Mutating a minibinder against a bacterial ASCH domain-containing protein

Target, a bacterial ASCH domain-containing protein: MKKQVLYLTVSRYWFDLIAQGIKKSDFRDMSVYWYRKLWNDIGDPRHYDEVVIRNGYSAISPTIRLEYEGVKLTHAQTMVNYPDGTILIPGSSYRIGLGNILEIKNWHGPLIHPKKKRPVFLKDIVRK

Starting binder: DLEPLLDFDFEALPNGAEYFERLREIKSQAKGEEAVAAARAFNRRFLRYMAKRGDGRPYRFSV

Predicted starting complex, target first:
């Protein structure tokens, strides 16, 4: 049976949260590139059966295969809470739904090393 | 009819929600191949507008 698969590449930080089941959506900017990936030429959502999350572009890079839960447009600026803080999502972004984890490859658990780069949280941009 | 629906000012658009709402309306008012053709044409105008508007985007993000 032929499956339609959406491929997404993310940073290690987000990969680890998806692998742990903590992160259930992936947000992308509302651009022509992502429009064409997520919506067809008459503006209907494209059909995907699964989404594969990659941390890197090599054959041995970690991957997570999940059920695809569709795409929605976020209309207004939104805040998403993660264990290390709150992320600000710009308005008019695409929200990609991440369903049940079907398979994880080449992942050996979350990164615990404190020197790895982390995303910019709301608290990091608040002025002194 | 379709003509009033196609008279849309993308430059006045405050967000993407109004685009998708209008597109939905276009598809509901037309039938068959006319609906498909109108939706496709409207979508191409929007994509051209989005490409133009992308000038101010500093980065692509994944969160």
């Amino acid at each position: 049976m032929k499956k339609q698969v959406l491929y997404l590449t993310v940073s290690r930080y987000w990969f680890d949260l998806i692998a742990q089941g903590i992160k259930k959506s992936d947000f992308r900017d509302m651009s022509v590139y992502w429009y064409r990936k997520l919506w067809n030429d008459i503006g209907d959502p494209r059909h995907y059966d699964e989404v594969v999350i990659r941390n890197g572009y090599s054959a041995i890079s970690p991957t997570i295969r999940l059920e695809y839960e569709g795409v929605k447009l976020t209309h207004a600026q939104t805040m998403v809470n993660y264990p290390d803080g709150t992320i600000l999502i710009p308005g008019s972004s695409y929200r990609i739904g991440l369903g049940n984890i079907l398979e994880i490859k080449n992942w050996h658990g979350p990164l615990i090393h404190p020197k790895k780069k982390r995303p910019v949280f709301l608290k990091d941009i608040v002025r002194k | 009819d379709l003509e009033p629906l196609l008279d849309f000012d993308f430059e006045a658009l405050p967000n993407g929600a109004e685009y998708f709402e209008r597109l939905r309306e276009i598809k509901s008012q037309a039938k068959g191949e006319e609906a498909v053709a109108a939706a496709r044409a409207f979508n191409r105008r929007f994509l051209r507008y989005m490409a133009k508007r992308g000038d101010g985007r500093p980065y692509r993000f994944s969160v």

Every verdict on binding is a prediction drawn from a modeled structure, and nothing here is measured.

1. The binder's Leu23Lys/Arg40Glu/Val63Arg mutant is predicted to bind far worse than its parent, the starting design, and has no reliable pose. Val63 normally sits against target Trp14, Phe27, Ile87 and Ile89, a greasy spot for arginine, while Glu40 would face target Asp41 with a like charge instead of a salt bridge. Either could be responsible, as could Lys23.

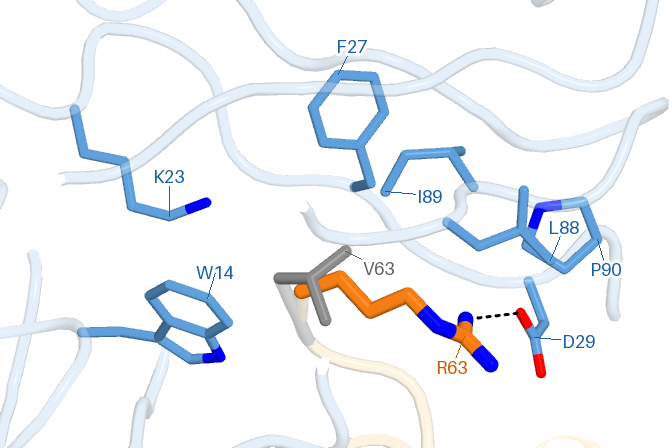
Val63Arg near target Trp14, Phe27 and Ile89, with the old side chain gray, the new one orange and target residues blue. In every panel, a dashed line is a polar contact in that particular model; the text goes by what most predictions agree on, which may be fewer bonds.

2. In this model, Val36Phe and Ala39Lys appear to leave the binder far worse at binding. Ala39 rests on target Ile42, which Val36 only grazes. Larger side chains may crowd that spot, though the mutant cannot be placed with confidence.

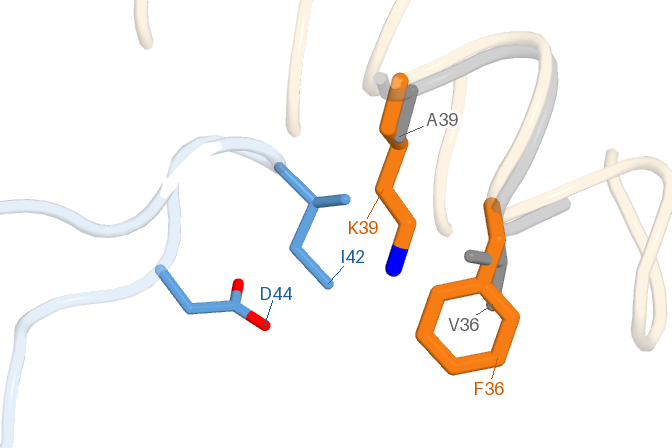
Ala39Lys and Val36Phe beside target Ile42 and Asp44.

3. With Phe20Gln and Ala51Ser, predicted affinity drops sharply, and no dependable pose emerges. Phe20 lies against target Tyr35, Trp39 and Leu73, whereas Ala51 just brushes target Val32. Putting polar glutamine on that hydrophobic patch is the likelier problem.

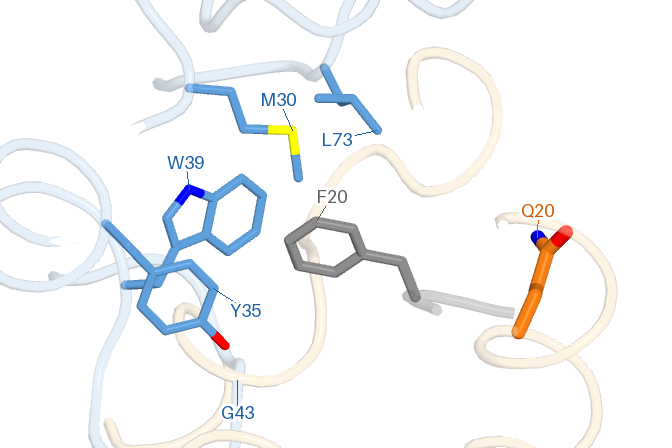
Phe20Gln overlaid on the parent's pose, near target Tyr35, Trp39 and Leu73.

4. The Arg40Ala/Asn43Gln/Phe61Tyr mutant is predicted to perform worse than the parent. Alanine cannot keep the salt bridge to target Asp41, and the longer glutamine may disturb Asn43's hydrogen bonds to target Tyr35 and the nearby backbone. The pose is too uncertain to check.

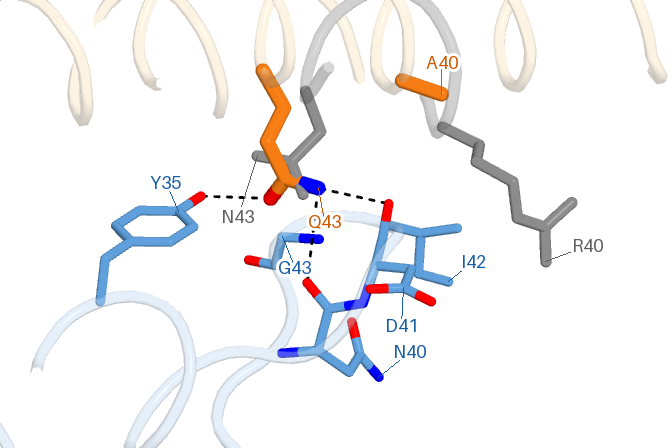
Asn43Gln and Arg40Ala near target Tyr35, Asn40 and Asp41.

5. Phe46Tyr with Met50Leu strengthens predicted binding, so this mutant becomes the parent. Both helix 3 positions narrow their contacts: Tyr46 keeps target Tyr35 but leaves Met30, and Leu50 keeps target Val32 but leaves Ser31 and Tyr35. Meanwhile, binder Phe20 reaches target Met30, and binder Asn15 hydrogen-bonds to target Ser92. The benefit may come from how the whole interface settles.

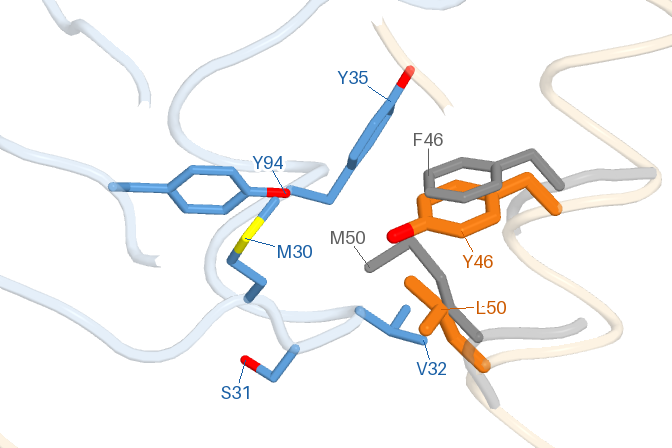
Met50Leu and Phe46Tyr near target Met30, Val32 and Tyr35.

6. Next come Tyr19Leu and Ala39Leu, which badly hurt predicted binding and give no trustworthy pose. Leucine lacks the hydroxyl for Tyr19's hydrogen bond to target Tyr35, and at position 39 it may be too bulky beside target Ile42.

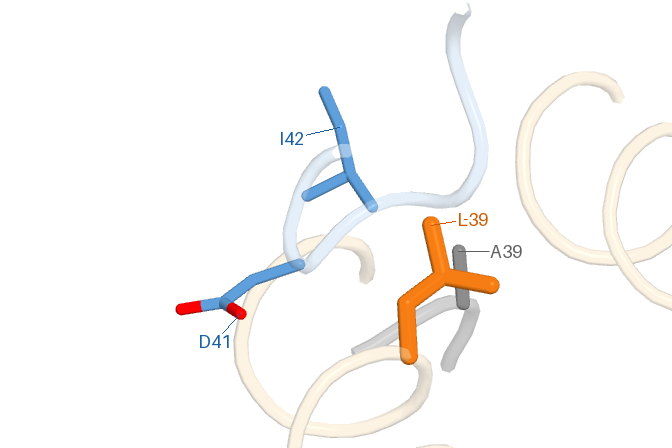
Ala39Leu beside target Asp41 and Ile42.

7. For Phe20Trp/Asn43Arg, the modeled interface is far weaker, and its geometry is unresolved. Both original residues touch target Tyr35, Asn43 with a hydrogen bond, so enlarging them together may overfill the space around that ring.

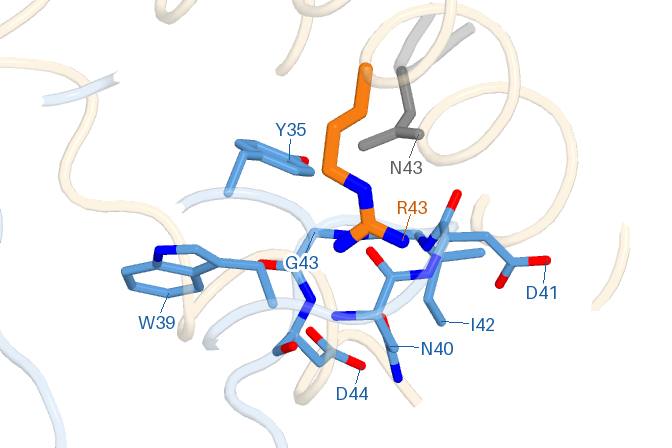
Asn43Arg overlaid on the parent's pose, near target Tyr35, Asn40 and Asp41.

8. In the model, Leu23His, Asn43Arg and Leu47Ile leave the binder much poorer at binding. His23 hydrogen-bonds to the backbone of target Ile42 instead of resting on Gly43, and Ile47 adds contact with target Arg36. Arg43 trades the hydrogen bond to target Tyr35 for one to the Asn40 backbone and approaches target Arg46, a like charge. Binder Asn15 also loses its bond to target Ser92, so there are several suspects.

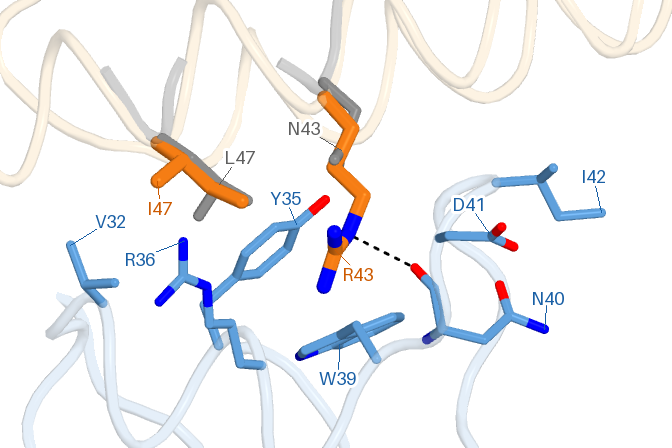
Asn43Arg and Leu47Ile near target Val32, Tyr35, Arg36 and Asn40.

9. Given Tyr19Gly, Lys27Ser and Phe61Leu, affinity is expected to fall steeply. Gly19 loses hold of target Tyr35, and Ser27 keeps a hydrogen bond to the target's Ile42 backbone but forfeits the Asp44 salt bridge. Leu61 still contacts target Phe27, Arg28 and Asp29, which points suspicion toward the two helix 2 mutations.

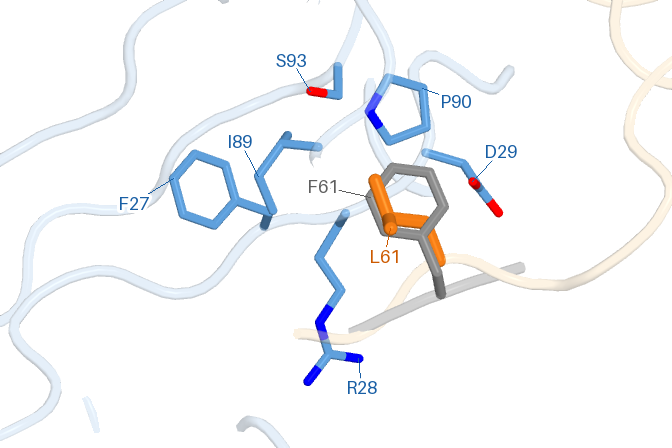
Phe61Leu near target Phe27, Arg28, Asp29 and Pro90.

10. Glu3Ala/Glu21Ala/Leu23His performs worse than the parent in the prediction. Neither glutamate has much contact to lose. His23 adds packing and a hydrogen bond at target Ile42, but binder Phe20 loses target Met30 and Tyr94, so a local gain may come at a neighbor's expense.

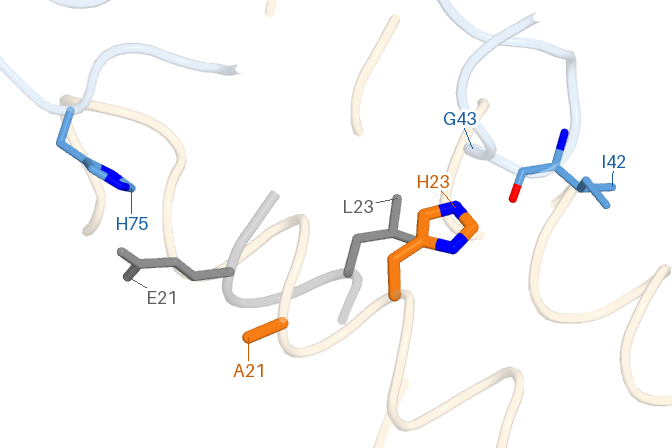
Leu23His and Glu21Ala with target Ile42, Gly43 and His75.

11. Ala39Thr, Leu47Arg and Phe61Tyr together greatly weaken predicted binding, leaving no credible pose. Leu47 normally covers target Val32 and Tyr35, where a charge seems ill suited. Branched threonine may also crowd target Ile42, and the effect of Tyr61 cannot be separated out.

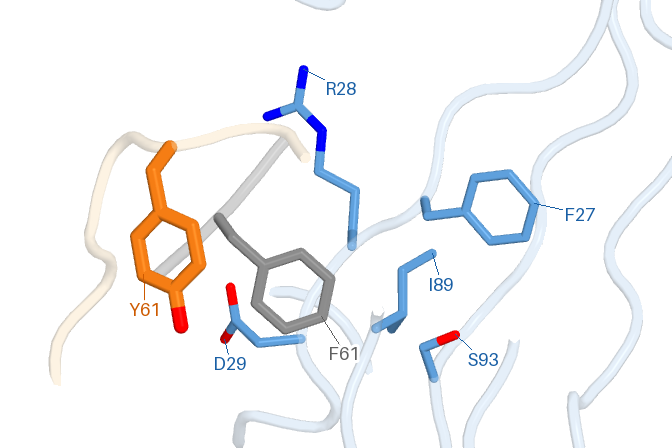
Phe61Tyr overlaid on the parent's pose, near target Phe27, Arg28 and Asp29.

12. The next mutant combines Ala17Gly, Leu23His and Val63Tyr, which hurt modeled binding. Gly17 gives up target His75, while His23 stays on target Gly43. Tyr63 preserves the terminal backbone hydrogen bonds but exchanges target Trp14 for Pro90, suggesting that the ring fits this pocket less neatly than valine.

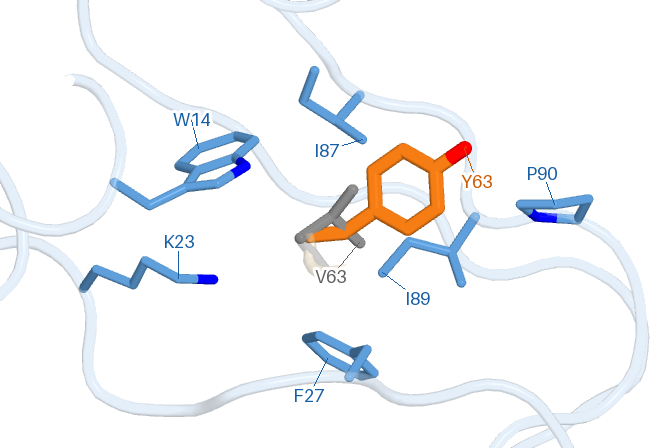
Val63Tyr among target Trp14, Phe27, Ile87, Ile89 and Pro90.

13. The Pro14Arg/Ala51Arg/Tyr59Val mutant is predicted to bind better and becomes the parent. Arg51 lies against target Val32, which alanine hardly reaches, despite the like charge of nearby target Arg36. Val59 makes a backbone hydrogen bond to target Asp29, which tyrosine only skims. Either could explain the gain, while Arg14 has no lasting target contact.

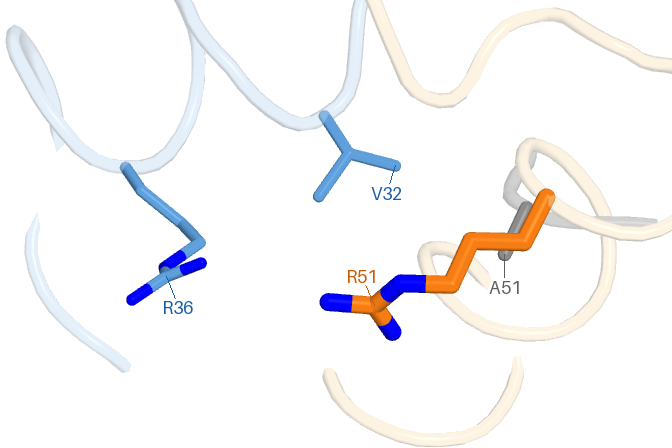
Ala51Arg beside target Val32 and Arg36.

14. In this model, Phe20Trp and Lys52Arg appear to make binding far worse. Position 52 stays off the target. Trp20 exchanges target Tyr94 for Gly43, and binder Tyr19 and Asn43 both lose their packing against target Tyr35, as though the larger ring displaces its neighbors.

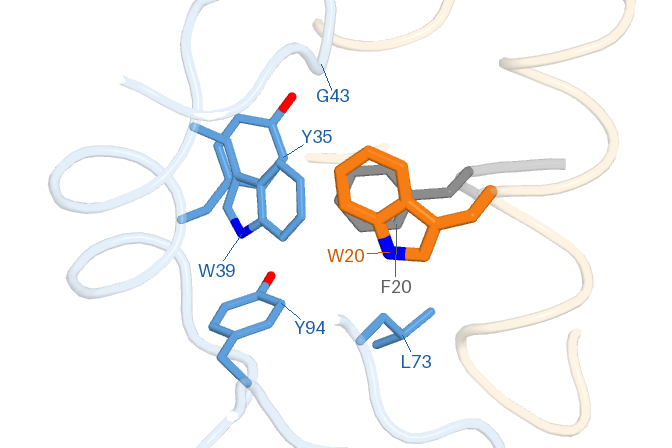
Phe20Trp among target Tyr35, Trp39, Gly43, Leu73 and Tyr94.

15. With Glu3Ala, Ala17Glu and Leu23His, affinity is expected to decrease. Ala3 stays off the interface, Glu17 meets target Leu73 and hydrogen-bonds to His75, and His23 bonds to the target's Ile42 backbone. These added contacts do not explain the loss, though every mutant carrying His23 so far has fallen behind.

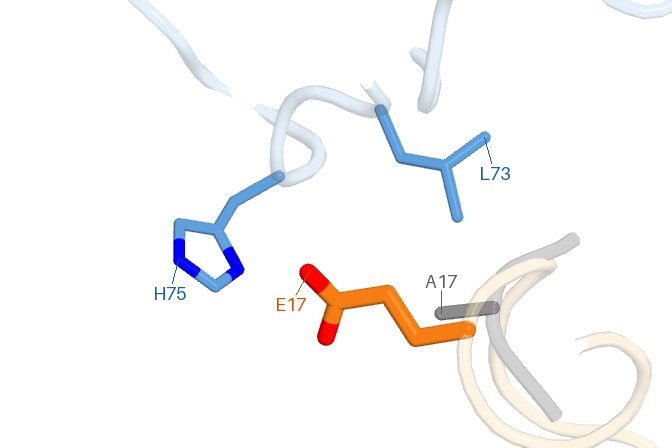
Ala17Glu beside target Leu73 and His75.

16. Phe20Trp/Val36Ile/Ala39Leu is computed to perform far worse than the parent. Trp20 loses target Tyr35 and Tyr94. Ile36 still grazes target Ile42 and Leu39 still rests on it, but binder Lys27 loses its hydrogen bond there. Extra bulk plausibly shifts the helices on the target.

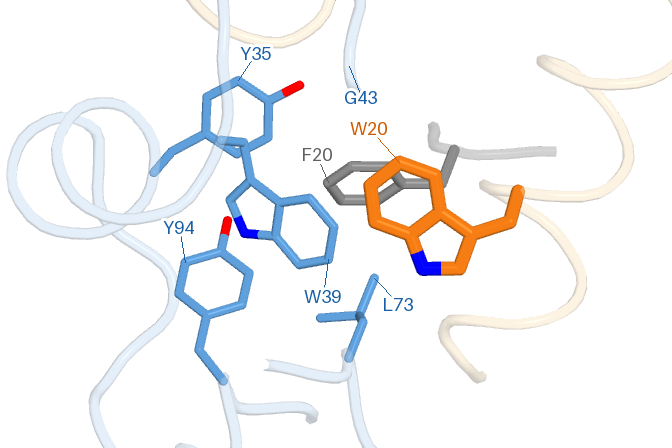
Phe20Trp with target Tyr35, Trp39, Leu73 and Tyr94.

17. Tyr19Met, Ala39Val and Leu47Ala severely weaken predicted binding, and the model finds no convincing pose. Methionine cannot reproduce Tyr19's hydrogen bond to target Tyr35, and alanine offers less cover for target Val32 and Tyr35. Valine again enlarges the residue facing target Ile42.

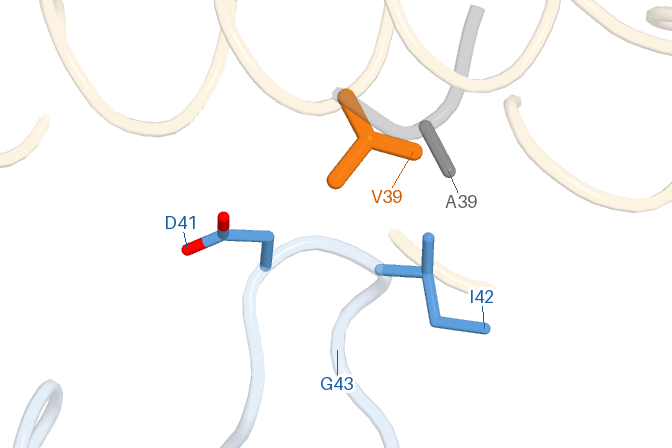
Ala39Val near target Asp41, Ile42 and Gly43.

18. Another mutant pairs Phe20Trp with Leu47Ile, which hurts computed binding considerably. Ile47 retains leucine's partners, while Trp20 again swaps target Tyr94 for Gly43. Packing is also lost between binder Asn43 and target Tyr35, and between binder Arg51 and target Val32. Tryptophan is never tested alone, but it is the recurring suspect.

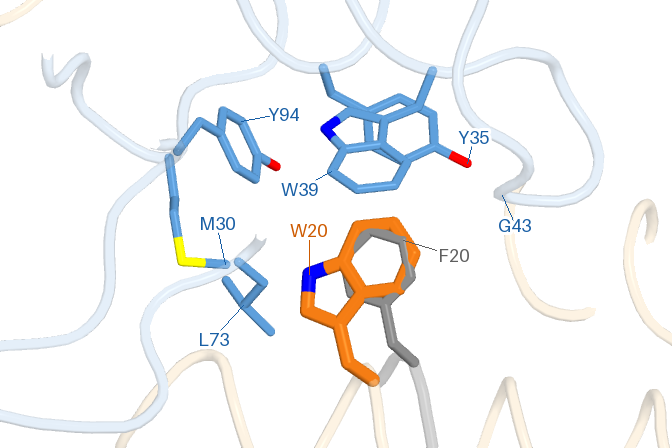
Phe20Trp near target Met30, Tyr35, Trp39, Gly43 and Tyr94.

19. For Ala17Glu/Gln29Val/Asn43Arg, the interface is predicted to bind better, and all three mutations are kept. Glu17 settles against target Leu73, which alanine only brushes, and Val29 makes no steady contact. Arg43 stays against target Tyr35 and Asp41, swapping the Tyr35 hydrogen bond for one to the Asn40 backbone, despite nearby target Arg36. Glu17 and Arg43 earlier lose alongside His23 or Trp20, so those companions may have been the trouble, but no single mutation can be credited here.

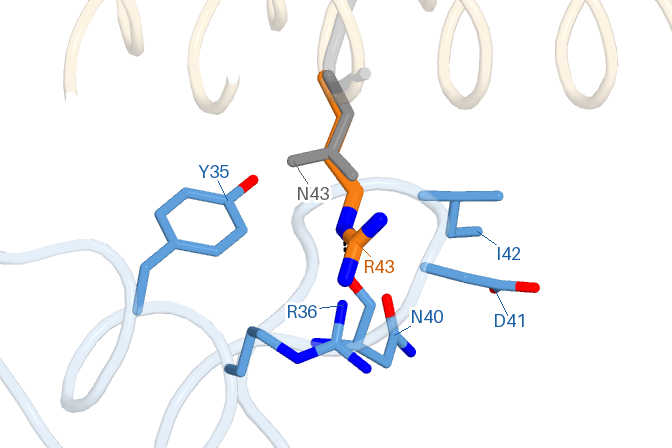
Asn43Arg near target Tyr35, Arg36, Asn40 and Asp41.

Mutant 19 is the best design, with a confidently modeled interface and far better predicted binding than the start. It carries Pro14Arg, Ala17Glu, Gln29Val, Asn43Arg, Phe46Tyr, Met50Leu, Ala51Arg and Tyr59Val.

Final binder: DLEPLLDFDFEALRNGEEYFERLREIKSVAKGEEAVAAARAFRRRYLRYLRKRGDGRPVRFSV

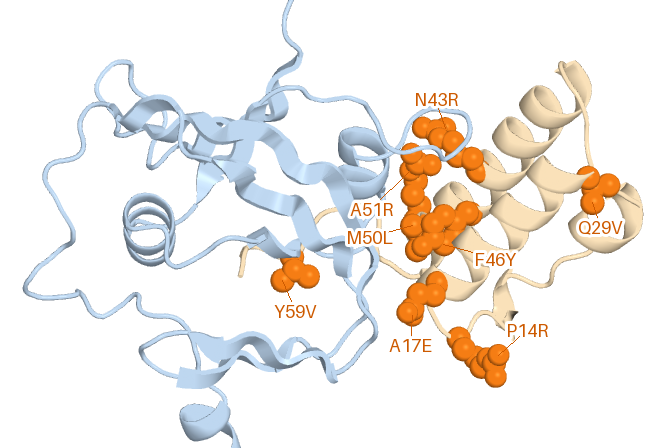
The final complex, with the target pale blue, the binder pale orange and side chains that differ from the start as orange spheres.

The predictions favor a binder that surrounds target Tyr35 with Tyr19, Phe20, an aromatic residue at 46 and Leu47, while Leu50 and Arg51 cover target Val32. Along the target's Asn40 to Asp44 loop, they favor positive charges at binder positions 27 and 40, leucine at 23, a small alanine at 39 and a hydrogen-bond donor, asparagine or arginine, at 43. In the binder's tail, they favor backbone hydrogen bonds and a compact hydrophobic Val63 against target Trp14 and Phe27.

Since the mutations come in groups, the warnings are inferences. The predictions argue against tryptophan or glutamine at binder position 20, histidine at 23, enlarging Ala39 or Val63, replacing Tyr19, and giving up either salt bridge.